# Designing a helical minibinder for a CYTH domain protein

A site that mixes greasy side chains with polar loops poses a problem of balance. Burying nonpolar surface is generally favorable, but every polar group covered along the way loses its water and needs a new partner. The site considered here, on a CYTH domain-containing protein from Eubacteriales, offered hydrophobic strands bordered by loops and a largely polar stretch of helix.

Target sequence: MEIERKFLVKSCPSDIEKYSFISMEQTYISTSPTIRLRRENEKFVLTVKGSGLLSREEFELEITKEQYDNLILKRETPFVVKKRYKIPLYDNLVAELDVYDGELKGLKTVEVEFNTESEANGFVSPSWFGEDVTMDRRYKNTSLSIYGIPK

Starting binder, 94 residues: NKEKARKAKELMELAKNPNVPISEKIFAGFEVADIAAEFGLPEIAKKIHYAIAKVIVYSVDPNAEEELKEQVEELEELLEEAAEAIEEVEEANQ

A model of the two together, with the target as the first chain:
């Protein structure tokens, strides 16, 4: 079960360069149901997700480069390219700040993952977080890959 | 509810039909996993998603025909287990 909230970014932290990042390139074999292929630096991951917005069943399987190369031929979407920074928050929470590139250049989102829905519903976002877009399907990466940045 | 429990059983039976393409078995699996999660059975939903992921990986490997068959059979068995567990939860709520 993946439980997360997603926000737009009001302002990037001024010290973002102090944090390491993961370069991500992702595409989808299917957007509904979600079947995602992602390259995370030199790691390759297949993800399958159940339905939902706030909480979703999710399974990630690390795959070999050969398996990834075979699966990538089945992609149905353009690639989403981004850098993901992990920024510590309070209570051992971590902000996953995504800085998009390519066709989504200019978009920044931040996600926080929780252990329970109660923790997710009680989360108090830092001032640099913007609009909560968790329930806005247009900001899911599947929608972003097909339709671009919402207006 | 009774409709979703019935649907899970129908999807399981569809997925176990040897004449149904693997792609349709995968989609049936996703739908059964969604129902299982709605019935408070997230561990079964996770097992189904794991089995789906393995079927997907082996389906594109030209050298993995036997592994693919084994994983499809495992998915089918999990869907049967899920349909039974869903039915038991539905009956307990009557």
């Amino acid at each position: 079960m993946e439980i997360e909230r997603k926000f737009l970014v009001k302002s990037c932290p001024s010290d973002i360069e102090k944090y390491s990042f993961i370069s991500m390139e992702q595409t989808y074999i299917s957007t509904s149901p979600t079947i995602r292929l992602r390259r995370e630096n030199e790691k390759f991951v297949l993800t399958v997700k159940g339905s939902g917005l706030l909480s979703r069943e999710e399974f990630e399987l690390e795959i070999t480069k050969e398996q990834y190369d075979n699966l990538i031929l089945k992609r149905e979407t353009p690639f989403v390219v981004k850098k993901r920074y992990k920024i510590p928050l309070y209570d051992n929470l971590v902000a996953e700040l995504d800085v998009y590139d390519g066709e989504l250049k200019g978009l920044k989102t931040v996600e926080v993952e929780f252990n329970t829905e109660s923790e997710a519903n009680g989360f108090v976002s830092p001032s640099w977080f913007g609009e909560d877009v968790t329930m806005d399907r247009r900001y899911k990466n599947t929608s972003l890959s097909i339709y671009g940045i919402p207006k | 509810n009774k409709e979703k429990a019935r649907k899970a059983k129908e999807l399981m039976e569809l997925a176990k039909n040897p004449n149904v393409p693997i792609s349709e078995k995968i989609f049936a699996g996703f739908e059964v996993a969604d129902i299982a999660a709605e019935f408070g059975l997230p561990e079964i939903a996770k097992k189904i998603h794991y089995a789906i992921a393995k079927v997907i990986v082996y389906s594109v490997d030209p050298n993995a025909e036997e592994e693919l068959k084994e994983q499809v059979e495992e998915l089918e068995e999990l869907l049967e287990e899920a349909a039974e567990a869903i039915e038991e939860v539905e009956e307990a709520n009557q």

All structures and binding outcomes described here came from computation, and none was measured.

The starting binder used its second and third helices. On helix 2, F27 and F30 lay against target P33, while D34 hydrogen-bonded to target S51. On helix 3, H49, Y50, A53 and I56 covered the target's strands, and V57 and V60 reached its helix. Each variant was made from the best design so far, called the reference, and compared with it.

## A45F

Binder A45, on helix 3, only grazed E57 in a target loop. With phenylalanine in its place, the design was predicted to bind worse.

The variant could not be placed reliably on the target, so its contacts offered no explanation. A large nonpolar ring may have been a poor neighbor for a carboxylate, or alanine's strong preference for helices may have been missed.

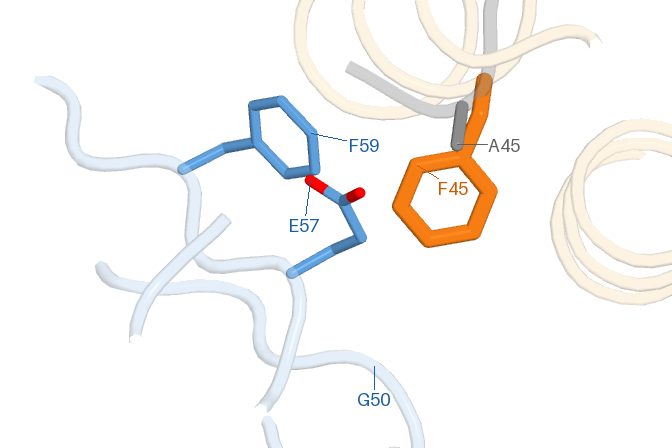
Binder mutation A45F near target G50, E57 and F59, with the old side chain in gray, the new one in orange and target residues in blue. Only one of the repeated predictions is pictured each time, with dashes for its possible hydrogen bonds; the text goes by what most predictions agree on, which may be fewer bonds.

## H49Q

Binder H49, a turn further along helix 3, rested against target V48 and E57. Predicted binding was weaker with glutamine.

The new side chain merely brushed target K49 and G50, and a hydrogen bond gained between the backbone of binder V60 and target N70 did not make up the difference. A flat imidazole probably covered this partly nonpolar patch better than a flexible amide could.

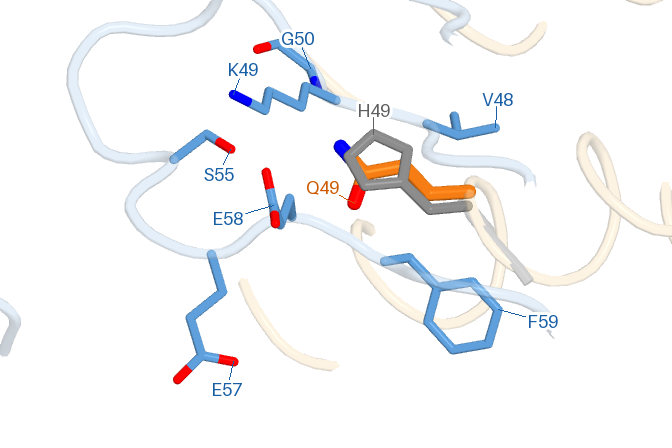
Binder mutation H49Q, with target residues including V48, K49, G50 and E57.

## A45D

This mutation put an acid at binder A45, which had lightly touched target E57. It was expected to hurt binding.

Aspartate kept no lasting contact with the target, although binder H49 gained one with target G50 and the V60 backbone bond to target N70 appeared again. Charge repulsion from E57 was plausible. Since phenylalanine also did worse, a small, helix-favoring residue may simply have suited this position.

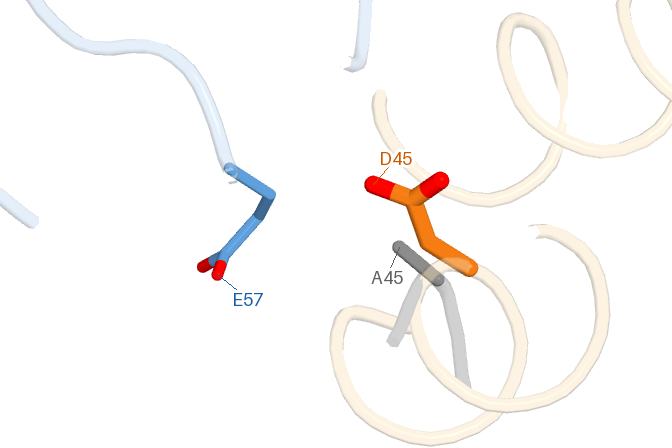
Binder mutation A45D beside target E57.

## F30H/K46R

Binder F30, on helix 2, lay against target P33, I35 and V48, while binder K46, on helix 3, scarcely reached target E57. When both were replaced, predicted affinity rose, and this variant became the reference.

H30 kept the contact with target P33, exchanged those with I35 and V48 for G50, and hydrogen-bonded to the backbone of target K49. R46 formed a salt bridge with target E57. Histidine can satisfy a backbone group while still offering a ring for packing, and arginine's broad guanidinium pairs well with a carboxylate. Either could have helped, but neither mutation was tried alone.

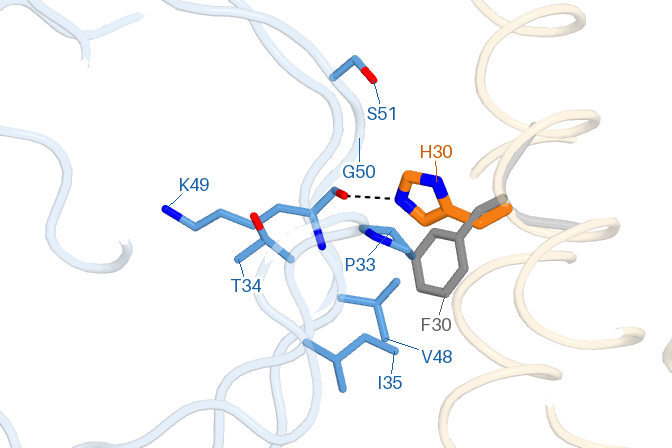
Binder mutation F30H among target residues including P33, I35, V48, K49 and G50.

## A53E

The methyl group of binder A53, on helix 3, sat against target F59 and L61. Glutamate here made predicted binding much weaker.

No dependable bound arrangement emerged. The likely difficulty was that a longer, charged side chain had to fit against hydrophobic strand residues, giving up water with nothing to replace it.

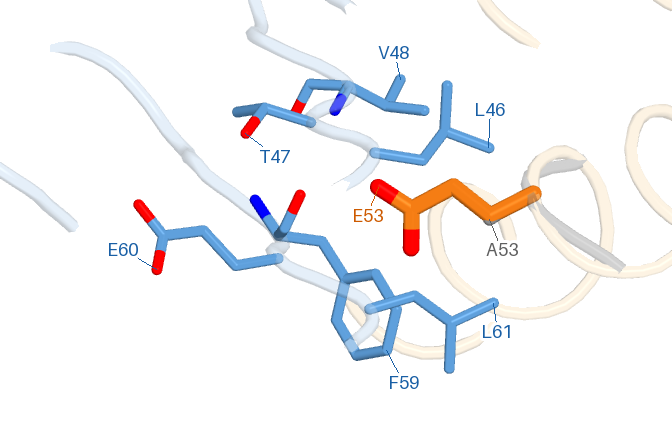
Binder mutation A53E laid onto the reference's pose, near target L46, V48, F59 and L61.

## A53P

Next, the same binder alanine, nestled against target F59 and L61, became proline. The variant was predicted to bind worse.

P53 touched target V48 and L61 but no longer F59. Elsewhere, binder H49 lost target V48, while binder F27 gained target S30 and binder R46 gained target F59. Proline is compact and nonpolar, but it lacks the amide hydrogen needed within a helix, so these shifts may have reflected a distorted helix 3.

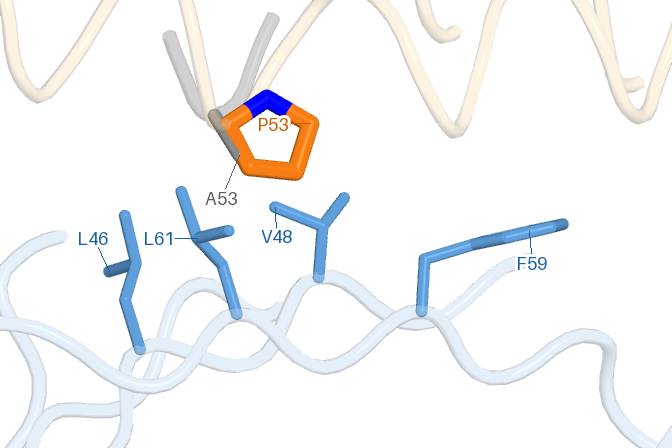
Binder mutation A53P with target L46, V48, F59 and L61.

## H30D

In the reference, binder H30 touched target P33 and G50 and hydrogen-bonded to the backbone of target K49. Predicted affinity fell when it became aspartate.

Only the P33 contact survived. Aspartate is shorter, has no ring and cannot normally donate a hydrogen bond, any of which could explain its poorer fit beside this loop.

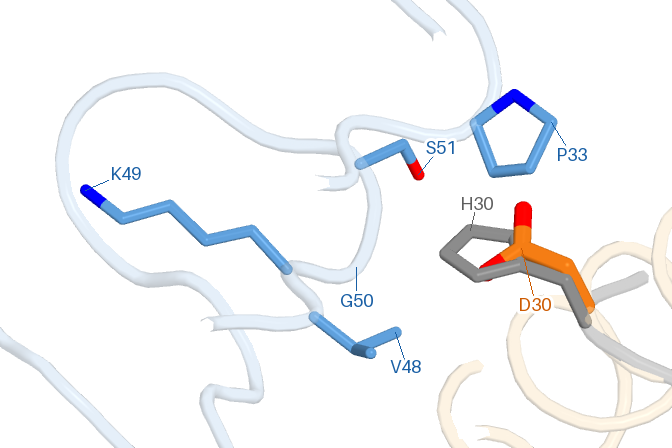
Binder mutation H30D with target P33, V48, K49, G50 and S51.

## F27Y/D34E

Both mutations were conservative changes on helix 2. Binder F27 leaned on target P33, and binder D34 hydrogen-bonded to target S51, including its backbone. Together, the replacements were expected to hurt binding.

Y27 still met target P33, while E34 preserved the hydrogen bonds and added packing against target G50 and S51. The contacts therefore did not explain the loss. Glutamate's extra flexibility or tyrosine's hydroxyl might have carried a cost, but the two could not be separated.

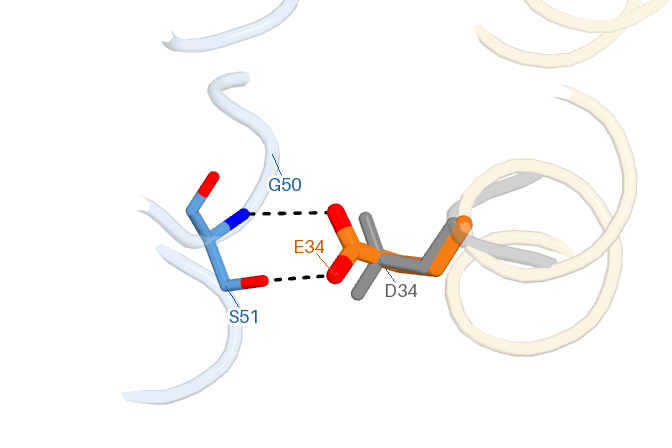
Binder mutation D34E beside target G50 and S51.

## H30K

Lysine was then tried in place of binder H30, the ring that met target P33, G50 and the K49 backbone. This design was predicted to bind far worse.

Its position on the target was left uncertain. Lysine can donate hydrogen bonds, so that ability alone was evidently not enough. A long, charged chain probably could not reproduce the fit of a compact ring.

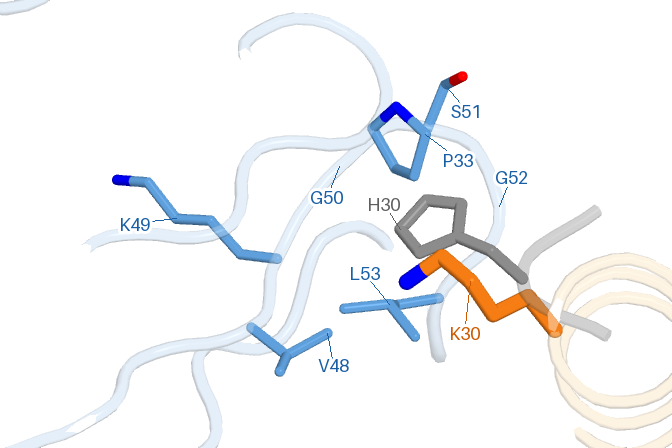
Binder mutation H30K near target P33 and the stretch from V48 to L53.

## H30W

Tryptophan offered a larger ring system at binder H30, again facing target P33, G50 and the K49 backbone. Predicted affinity dropped sharply.

The modelling gave no trustworthy complex. Tryptophan shares histidine's aromaticity and ring NH, which pointed to bulk as the problem. Taken with aspartate and lysine, it suggested a space suited to a single, largely uncharged ring.

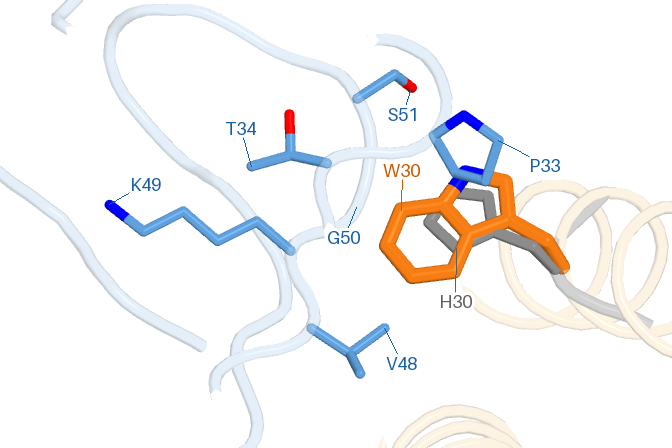
Binder mutation H30W with target residues including P33, K49, G50 and S51.

## D34I

This mutation exchanged binder D34, the hydrogen-bonding partner of target S51, for a branched hydrocarbon. Predicted binding was weaker.

I34 lay against target G50, and the bonds to S51 were gone. Modest nonpolar contact apparently could not repay the loss of polar pairing with this loop.

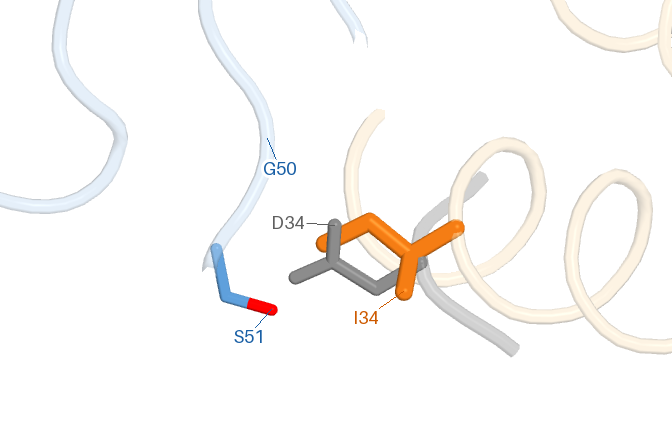
Binder mutation D34I beside target G50 and S51.

## I22V

Binder I22, on helix 2, had no persistent contact with the target. Shortening it to valine was expected to help binding, and the mutation was carried into the reference.

V22 also stayed clear of the target, so the interface contacts gave no reason for the gain. An indirect effect on the binder's own packing was possible but was not established.

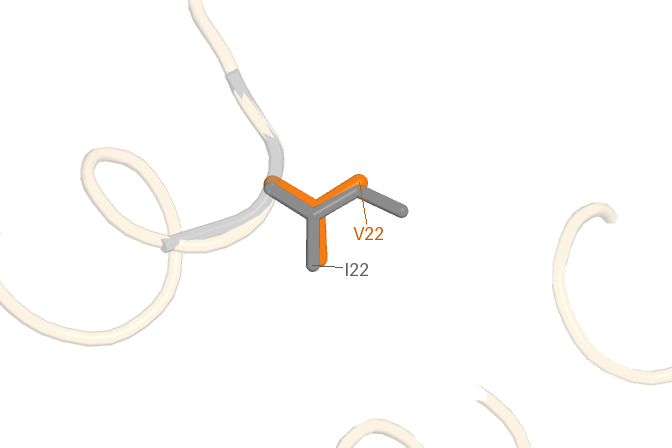
Binder mutation I22V, with no target residue close enough to be drawn.

## D34F/A53R

Binder D34 bonded to target S51, and binder A53 fitted against target F59 and L61. With larger residues at both positions, predicted binding was far weaker.

No convincing bound structure was found. Phenylalanine could not supply aspartate's hydrogen bonds, and arginine brought bulk and charge to a hydrophobic patch. Both concerns agreed with earlier single mutations at these positions, though their shares of the loss were unknown.

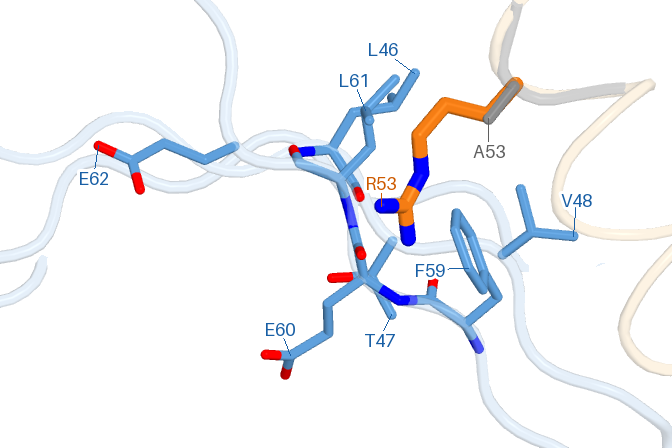
Binder mutation A53R laid onto the reference's pose, near target residues including L46, V48, F59 and L61.

## D34Y/H49D

Here binder D34, paired with target S51, changed along with binder H49, which in this reference touched target V48, E57 and F59. Predicted affinity fell steeply.

Y34 rested against target S51 and L53 without the former hydrogen bonds. D49 retained only target F59, which binder A53 no longer touched. Lost polar pairing, reduced packing and an acid near target E57 could all have contributed. The backbone of binder V60 again bonded to target N70, showing that a gained hydrogen bond need not signal a better design.

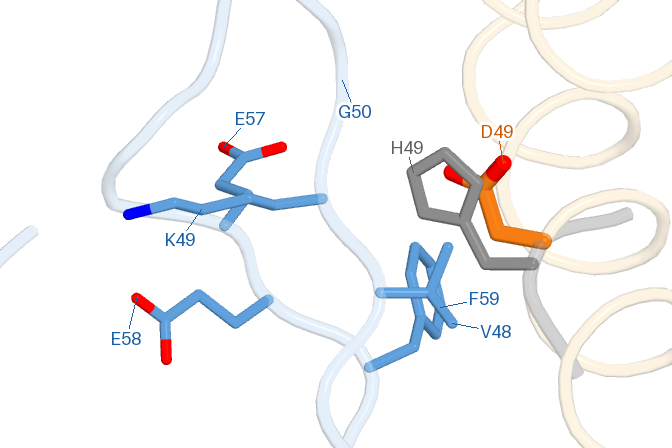
Binder mutation H49D with target residues including V48, E57 and F59.

## Y50R

Binder Y50, on helix 3, lay against the ring of target F59. With arginine there, the design was predicted to bind better, and it became the new reference.

R50 still met target F59, so the contact partners did not reveal the cause. Arginine can lay its aliphatic stem or guanidinium against an aromatic ring, and its positive charge may also have suited a target segment rich in glutamates.

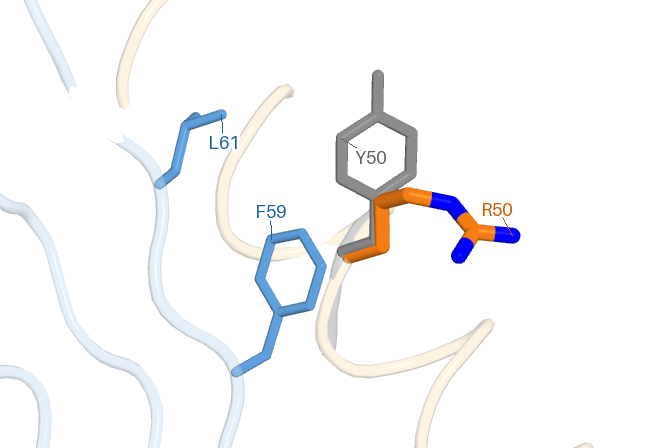
Binder mutation Y50R with target F59 and L61.

## P42Y

Binder P42, on helix 3, made only glancing contact with target E57. Tyrosine left predicted binding essentially unchanged, and the reference was retained.

Y42 reached target M1 and E57, while binder I56 lost its contact with target I29. The gain and loss may have offset each other, or the added surface at this edge may have been worth little.

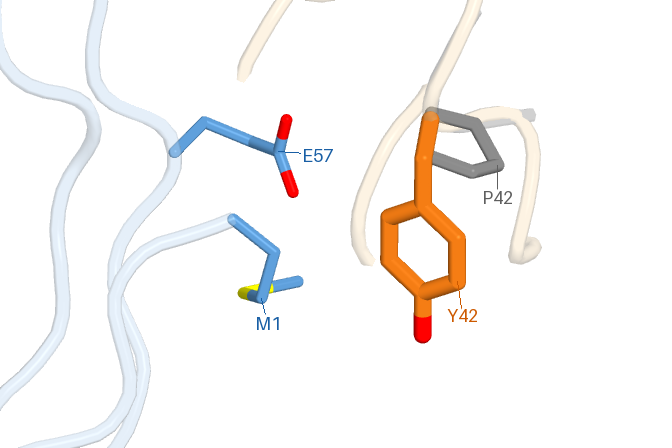
Binder mutation P42Y with target M1 and E57.

## The final design

The best design overall carried I22V/F30H/K46R/Y50R. It was predicted to bind far better than the starting binder, and its interface was modelled with confidence.

Final sequence: NKEKARKAKELMELAKNPNVPVSEKIFAGHEVADIAAEFGLPEIARKIHRAIAKVIVYSVDPNAEEELKEQVEELEELLEEAAEAIEEVEEANQ

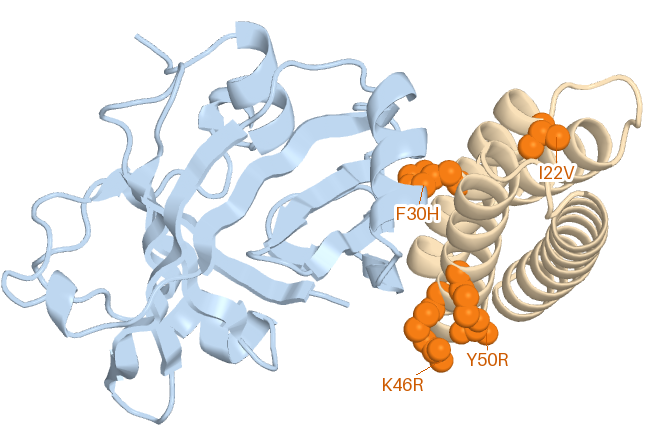
The final complex, with the target in pale blue, the binder in pale orange and side chains that differ from the start as orange spheres.

## What the predictions favored at this site

On binder helix 2, the predictions favored histidine at position 30, fitting against target P33 and G50 and bonding to the K49 backbone. They favored aspartate at 34 as the partner of target S51. Binder F27 also covered target P33, but was never varied alone.

On binder helix 3, they favored histidine at 49 over target V48, E57 and F59, arginine at 50 against target F59, and a small alanine at 53 against target F59 and L61. The rest of the interface was nonpolar on the binder's side and went untested: I56 met target I29, I35 and L46, V57 met target Q67, and V60 met target N70, L71 and K74.

Outside this core, valine was preferred at binder position 22 for reasons that remained unclear. Arginine at 46 was supported only together with H30, and its salt bridge was not among the main contacts of the final model.

The predictions argued against charge or proline at binder position 53, charged or oversized residues at 30, nonpolar replacements at 34, giving up the ring at 49, and an acid or bulky ring at 45. Overall, they favored closely fitted side chains over the target's hydrophobic strands and compact hydrogen-bonding partners along its loop.